Engineer: A tyrosine juts from a strand beside leucine-rich helices at this site on ZapA, a bacterial cell division protein. The target sequence is MTDDGNTVLLTILNKSYRVNCPPEERSALLESARYLDERMYRIQRRGPSLDREHIAVMVALNIANELLKKPSGDGGESPLDEARLVELENKLDRVLADEAPPQD

The starting binder, a three-helix miniprotein, is DFIIDIIIAIIAAALKSKDPSPLFVIAAIILAKALKEYIRKEIEKKGSKVARRVFSKLSRAEEKLKKKYKKVKKKKSS

Backbone model:
Amino acid sequence: MTDDGNTVLLTILNKSYRVNCPPEERSALLESARYLDERMYRIQRRGPSLDREHIAVMVALNIANELLKKPSGDGGESPLDEARLVELENKLDRVLADEAPPQD
Amino acid sequence: DFIIDIIIAIIAAALKSKDPSPLFVIAAIILAKALKEYIRKEIEKKGSKVARRVFSKLSRAEEKLKKKYKKVKKKKSS
Repeated sequence: MTDDGNTVLLTILNKSYRVNCPPEERSALLESARYLDERMYRIQRRGPSLDREHIAVMVALNIANELLKKPSGDGGESPLDEARLVELENKLDRVLADEAPPQD
Repeated sequence: DFIIDIIIAIIAAALKSKDPSPLFVIAAIILAKALKEYIRKEIEKKGSKVARRVFSKLSRAEEKLKKKYKKVKKKKSS
């Protein structure tokens, strides 16, 4: 099991997170992290006293809006097919299992 | 595509973090709700069984985040 080739460090709110990512998706994921960081930086410039957490909420709202607009045929992305949904399900299973024991 | 992966990463970070700020947990809840709505639209279009399972698991993640929010908010006020 090799983790060194399939791990990406994301910086979110100046904290680093390790995320499992296939090498072919690495570039897209890094680009997304840059996008988040840029939006956070822009908000921080407008209010330097803003907490990192407030900035995170504002960015999260921007991401949510962007996601919900995608099904309008905004180009480039097909509707989720079954293979991608299975991958998403697997990621969610890991998230739910890695948190405190869900069996309790 | 990659937006969804980022959303999952943020949800995971909020759930796995030892002491996340309440606002960060709220951000994760917002993203979980948005992803649920996105998946809901796909269910209406295609009726995929896998999509229904994903929606259900997102609902479970949202509930865990809501519980965590109450926990971290309580810590801050005590």

Analyst: Every structure and binding effect here is a computed estimate, awaiting experimental confirmation.

Engineer: Imagine the binder with L35S and K46R. How does affinity compare?

Analyst: Predicted affinity is comparable. Both sit in helix 2: serine nearly loses leucine's contact with target Leu67, while arginine hydrogen-bonds to target Leu80's backbone. These may offset each other. The start remains the running best.

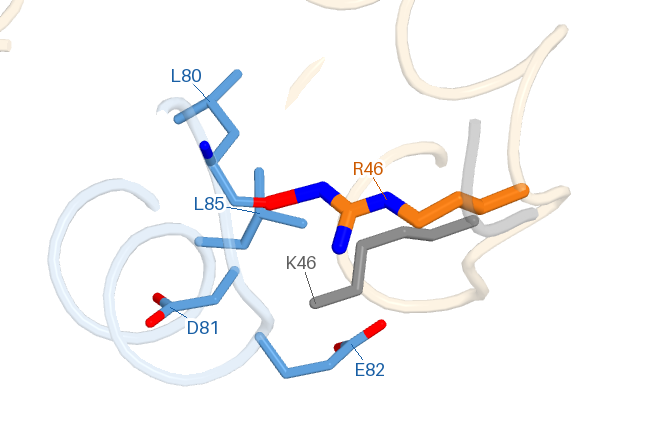
K46R near target Leu80 and Asp81, with the old side chain gray, the new orange and target residues blue. Dashes in these pictures mark polar contacts in a single prediction; the description keeps to bonds found in a majority of the models.

Engineer: With I7W and A27S, would it hold more firmly?

Analyst: No, less firmly, the predictions say. In helix 1, tryptophan trades target Ile63 for Ala64, and binder Ile3 loses target Leu67. Ser27 keeps alanine's contact with target Val57. The large ring may crowd its neighbors, though neither mutation is isolated.

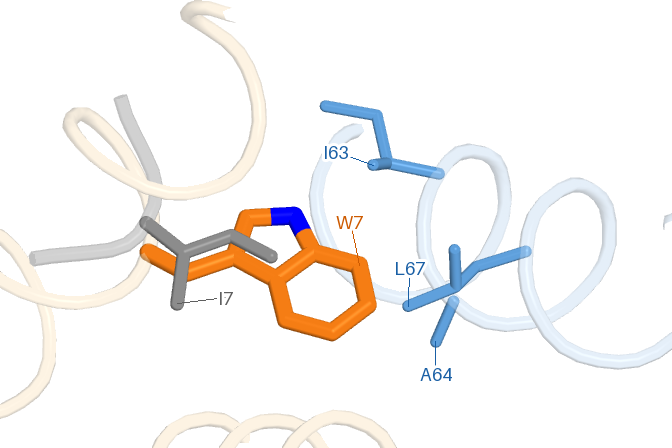
I7W beside target Ile63, Ala64 and Leu67.

Engineer: Verdict on I6L and K76A?

Analyst: Neutral, as modelled. Leu6 keeps target Ser32 and exchanges Leu36 for Tyr35, one hydrophobic partner for another. Binder position 76 has no lasting contact either way.

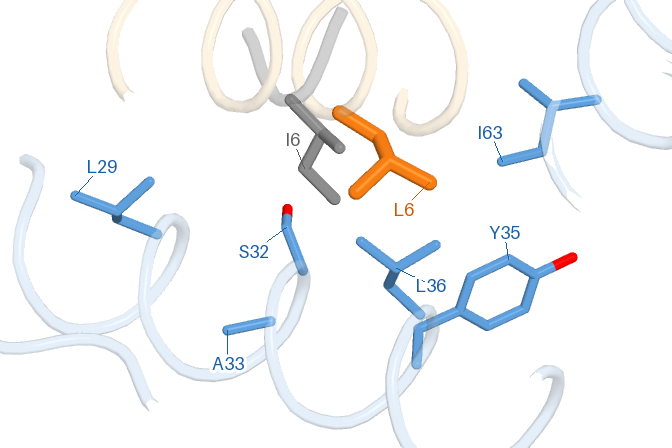
I6L among target Ser32, Tyr35 and Leu36.

Engineer: Would F24R and V50D hurt its grip?

Analyst: No, predicted binding holds steady. Arg24 approaches target Lys15, while Asp50, in helix 3, keeps target Leu85, loses Val86 and nears Glu82 and Glu89. Both bring like charges together, so the contacts don't explain the tolerance.

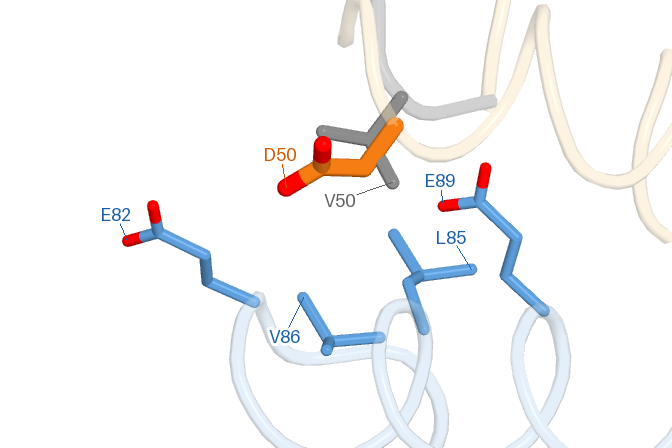
V50D near target Glu82, Leu85, Val86 and Glu89.

Engineer: Suppose we add I4P, A9G, K41R and V54I. How does affinity compare?

Analyst: Higher, by prediction, making this the running best. Pro4 keeps target Leu88 and trades Leu80 for Leu67, while Gly9 makes only glancing contacts. Arg41 reaches target Leu68, which lysine hardly met, and hydrogen-bonds to its backbone. Ile54 shifts from target Leu88 to Leu85. Arginine's anchoring plausibly helps, but the four share the credit.

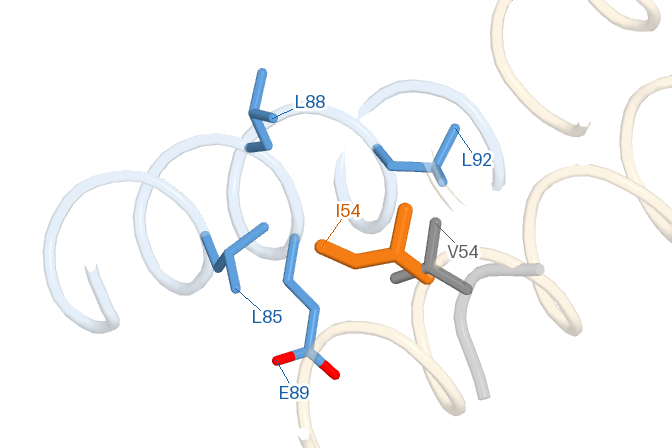
V54I beside target Leu85, Leu88 and Glu89.

Engineer: Would D5T, I10Y, L15D and K46L tighten its hold?

Analyst: No, the computed hold is weaker. Thr5 forfeits the salt bridge to target Lys91, and Leu46 loses both a salt bridge to target Glu77 and a hydrogen bond to Leu80's backbone. Tyr10 still meets target Leu36; Asp15 loses a faint touch on Val95. The missing polar links are plausible causes.

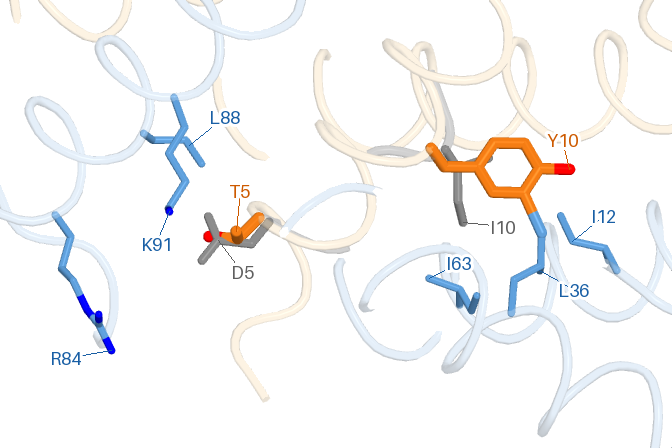
D5T and I10Y with target Lys91 and Leu36.

Engineer: Verdict on D1H and L23A?

Analyst: Beneficial in the predictions, and both join the running best. At the binder's N-terminus, histidine rests against target Tyr35, which aspartate only grazed. Ala23, early in helix 2, keeps target Glu53 but gives up His54 and Val57. Ring-to-ring contact may help, or the smaller side chain may ease the fit.

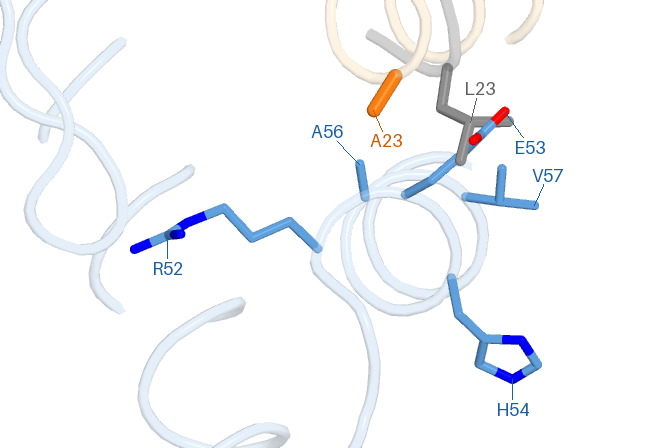
L23A near target Glu53, His54 and Val57.

Engineer: Would I3D, D5I, K64Y and K73R hurt?

Analyst: Yes, predicted binding weakens. Asp3 gains a salt bridge to target Arg84 but abandons Glu66 and Leu67. Ile5 and Tyr64 keep contact with target Lys91 and Glu99, respectively, but lose those salt bridges. Arg73 finds no steady partner. The new contacts apparently fail to repay the losses.

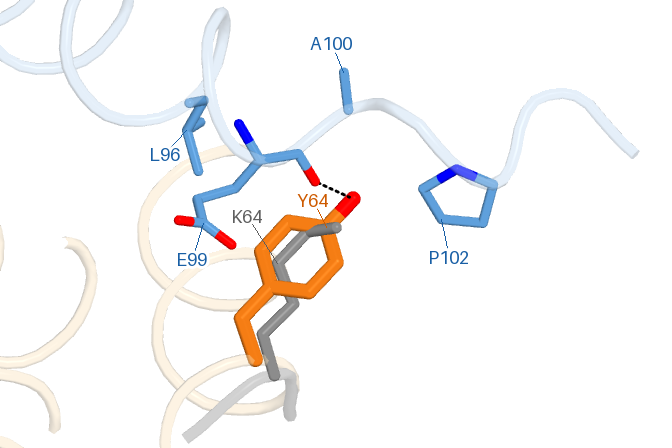
K64Y beside target Leu96 and Glu99.

Engineer: Picture P4I and A13I. Where does affinity land?

Analyst: Roughly unchanged, as computed. Ile4 regains target Leu80, and Ile13 nestles against target Leu10, Leu29 and Ala33, where alanine made little contact. Binder Ile30 loses target Leu61, however. More hydrophobic contact need not mean a better design, and neither mutation is kept.

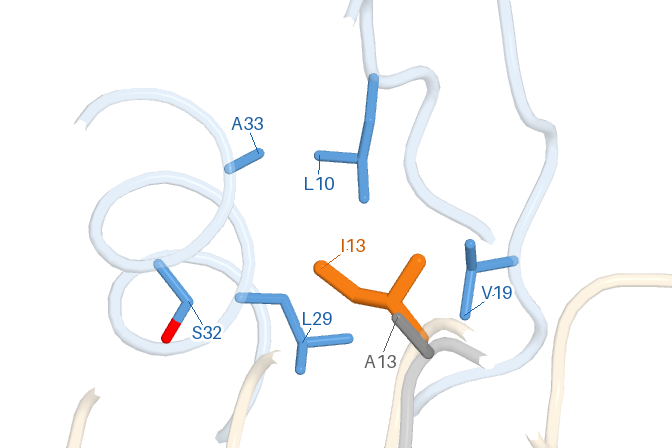
A13I among target Leu10, Leu29 and Ala33.

Engineer: With I26V and E37Q, would it hold more firmly?

Analyst: No, about as firmly, by prediction. In helix 2, valine skims target Val57 as isoleucine does, and glutamine preserves glutamate's contact with target Leu68, suggesting that contact needs no charge.

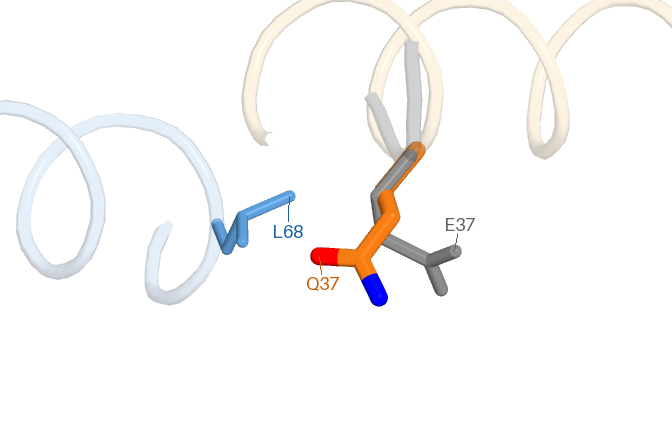
E37Q against target Leu68.

Engineer: Verdict on E37L and L58A?

Analyst: Predicted neutral. Leu37 also lies against target Leu68, with no evident reward for being hydrophobic. Ala58 nearly lets go of target Leu92, but binder Ile8 picks it up, perhaps compensating.

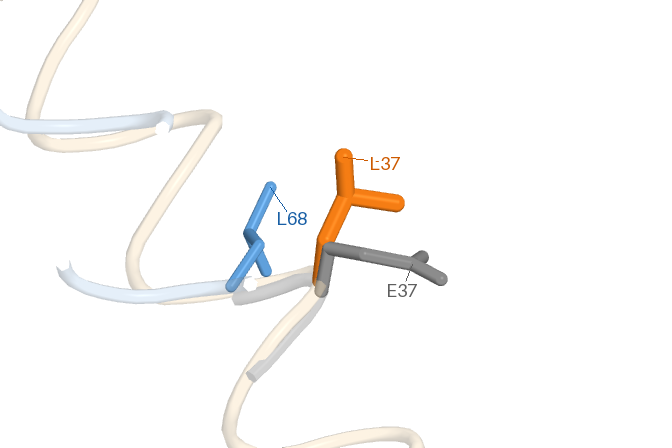
E37L against target Leu68.

Engineer: Would P22L and F24L hurt its grip?

Analyst: No, they improve predicted binding and enter the running best. Leu22 reaches target Glu53, where proline had no steady contact. Leu24 keeps target Tyr17 but releases Ile12. Binder Lys16 and Lys18 gain backbone hydrogen bonds to target Asn20 and Arg18. The loop may settle better against that strand, though those bonds also appear in a neutral mutant, I26V with E37Q.

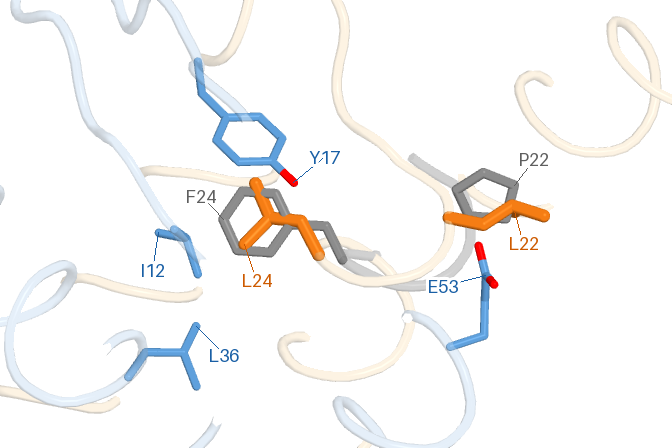
F24L and P22L near target Ile12, Tyr17 and Glu53.

Engineer: Imagine I3P and I6L. How does affinity compare?

Analyst: Predicted affinity is lower. Pro3 loses target Glu66 and most of its contact with Leu67, while Leu6 retains target Glu31, Tyr35 and the hydrogen bond to Ser32. Since I6L is tolerated in an earlier background, suspicion falls on losing binder Ile3.

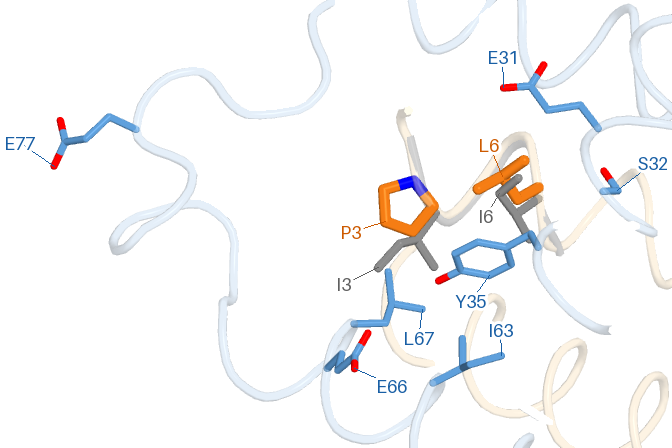
I6L and I3P near target Ser32, Tyr35, Glu66 and Leu67.

Engineer: Would I7Y, A13S, P20L and I26K give a firmer hold?

Analyst: No, the modelled hold is far weaker. Tyr7 keeps target Ile63, adds Leu67 and hydrogen-bonds to the backbone of Ile63 and Ala64, but binder Ile3 and Pro4 both lose Leu67. Ser13 and loop residue Leu20 contribute little contact, and Lys26 moves from target Glu53 to Val57. As with tryptophan, a ring at position 7 may displace its neighbors, although the other mutations could contribute.

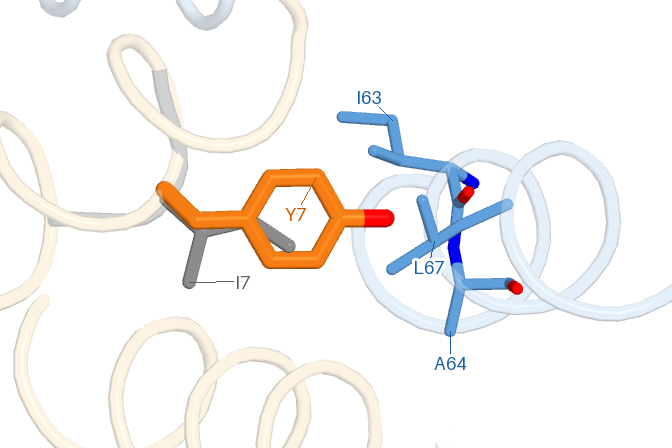
I7Y beside target Ile63, Ala64 and Leu67.

Engineer: Verdict on A12T and L15V?

Analyst: Neutral, by computation. In helix 1, Thr12 leaves target Val95 for Leu29, while Val15 closes in on Val95, apparently taking over that contact.

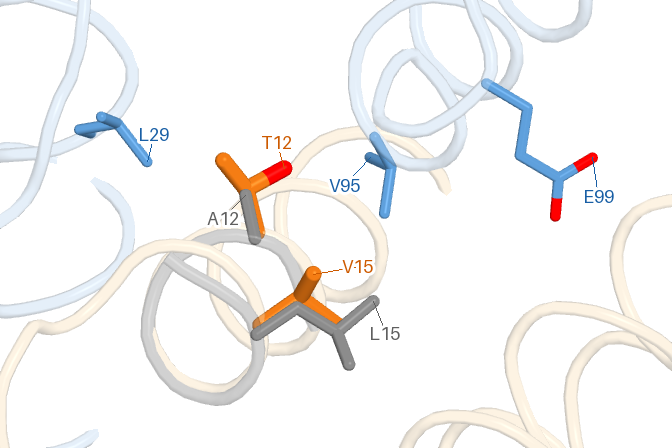
A12T and L15V near target Leu29 and Val95.

Engineer: Would I8L and E42N hurt?

Analyst: No, binding is expected to hold steady. Leu8 keeps target Leu88 and Lys91 and adds Leu92, a conservative swap. Asn42 replaces side-chain contact with target Leu80 by a hydrogen bond to its backbone.

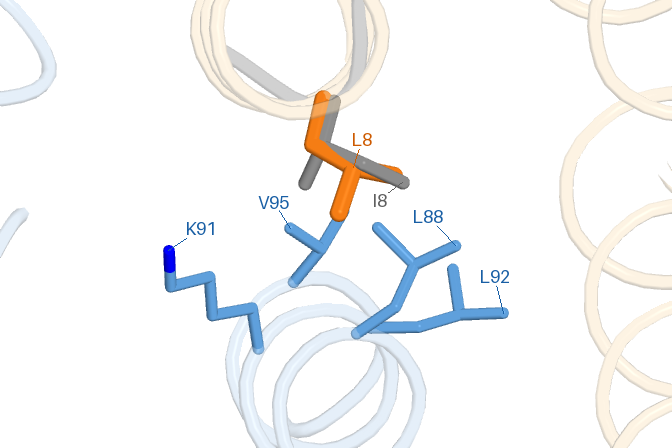
I8L among target Leu88, Lys91 and Leu92.

Engineer: Suppose it carries I26V and E42S. How does affinity compare?

Analyst: Comparable, as predicted. Val26 loses target Glu53, and Ser42 only brushes target Leu80. Both helix 2 contacts seem dispensable.

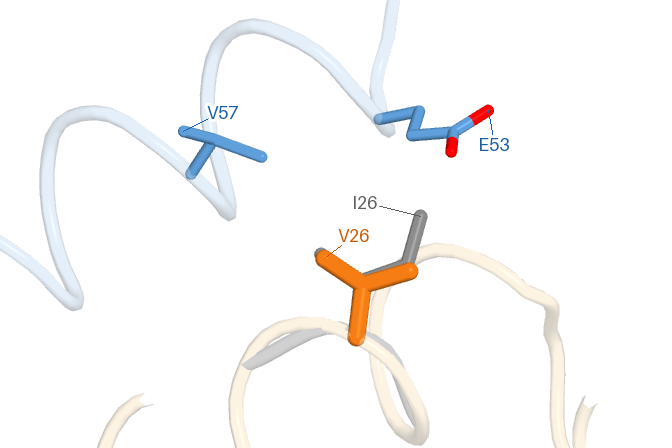
I26V near target Glu53 and Val57.

Engineer: With I26G and I30L, would it hold more firmly?

Analyst: No, about as firmly in the model. Gly26 has no stable target contact, again suggesting that side chain adds little. Leu30 covers target Val57 and Ala60 just as isoleucine does.

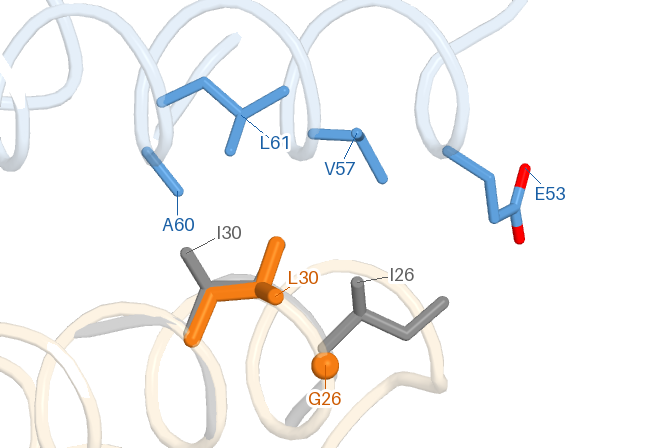
I30L and I26G near target Glu53, Val57 and Ala60.

Engineer: Which design comes out best overall?

Analyst: The one carrying D1H, I4P, A9G, P22L, L23A, F24L, K41R and V54I. It is predicted to bind far better than the start, with a confidently modelled interface. Its sequence is HFIPDIIIGIIAAALKSKDPSLALVIAAIILAKALKEYIRREIEKKGSKVARRIFSKLSRAEEKLKKKYKKVKKKKSS

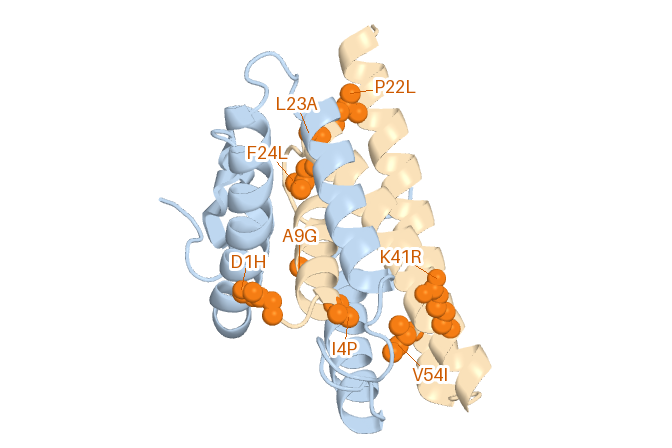
The final complex, target pale blue and binder pale orange, with side chains that differ from the start as orange spheres.

Engineer: So what does this target want?

Analyst: The predictions favor aliphatic side chains at binder positions 3 and 7, against target Leu67 and Ile63. Hydrophobic residues at 6, 30 and 31 extend that surface, while those at 8 and 54 cover target Leu88. Binder Asp5, Arg53, Lys57 and Lys64 supply complementary charges to target Lys91, Glu89, Asp93 and Glu99.

The favored combinations also put histidine at 1 against target Tyr35, arginine at 41 by target Leu68, and leucine, alanine and leucine at 22 to 24, near target Glu53 and Tyr17. Binder positions 26, 37 and 42 look permissive. The predictions argue against large rings at 7, proline or aspartate at 3, and losing the charge at 5, though each of those appears only alongside other mutations.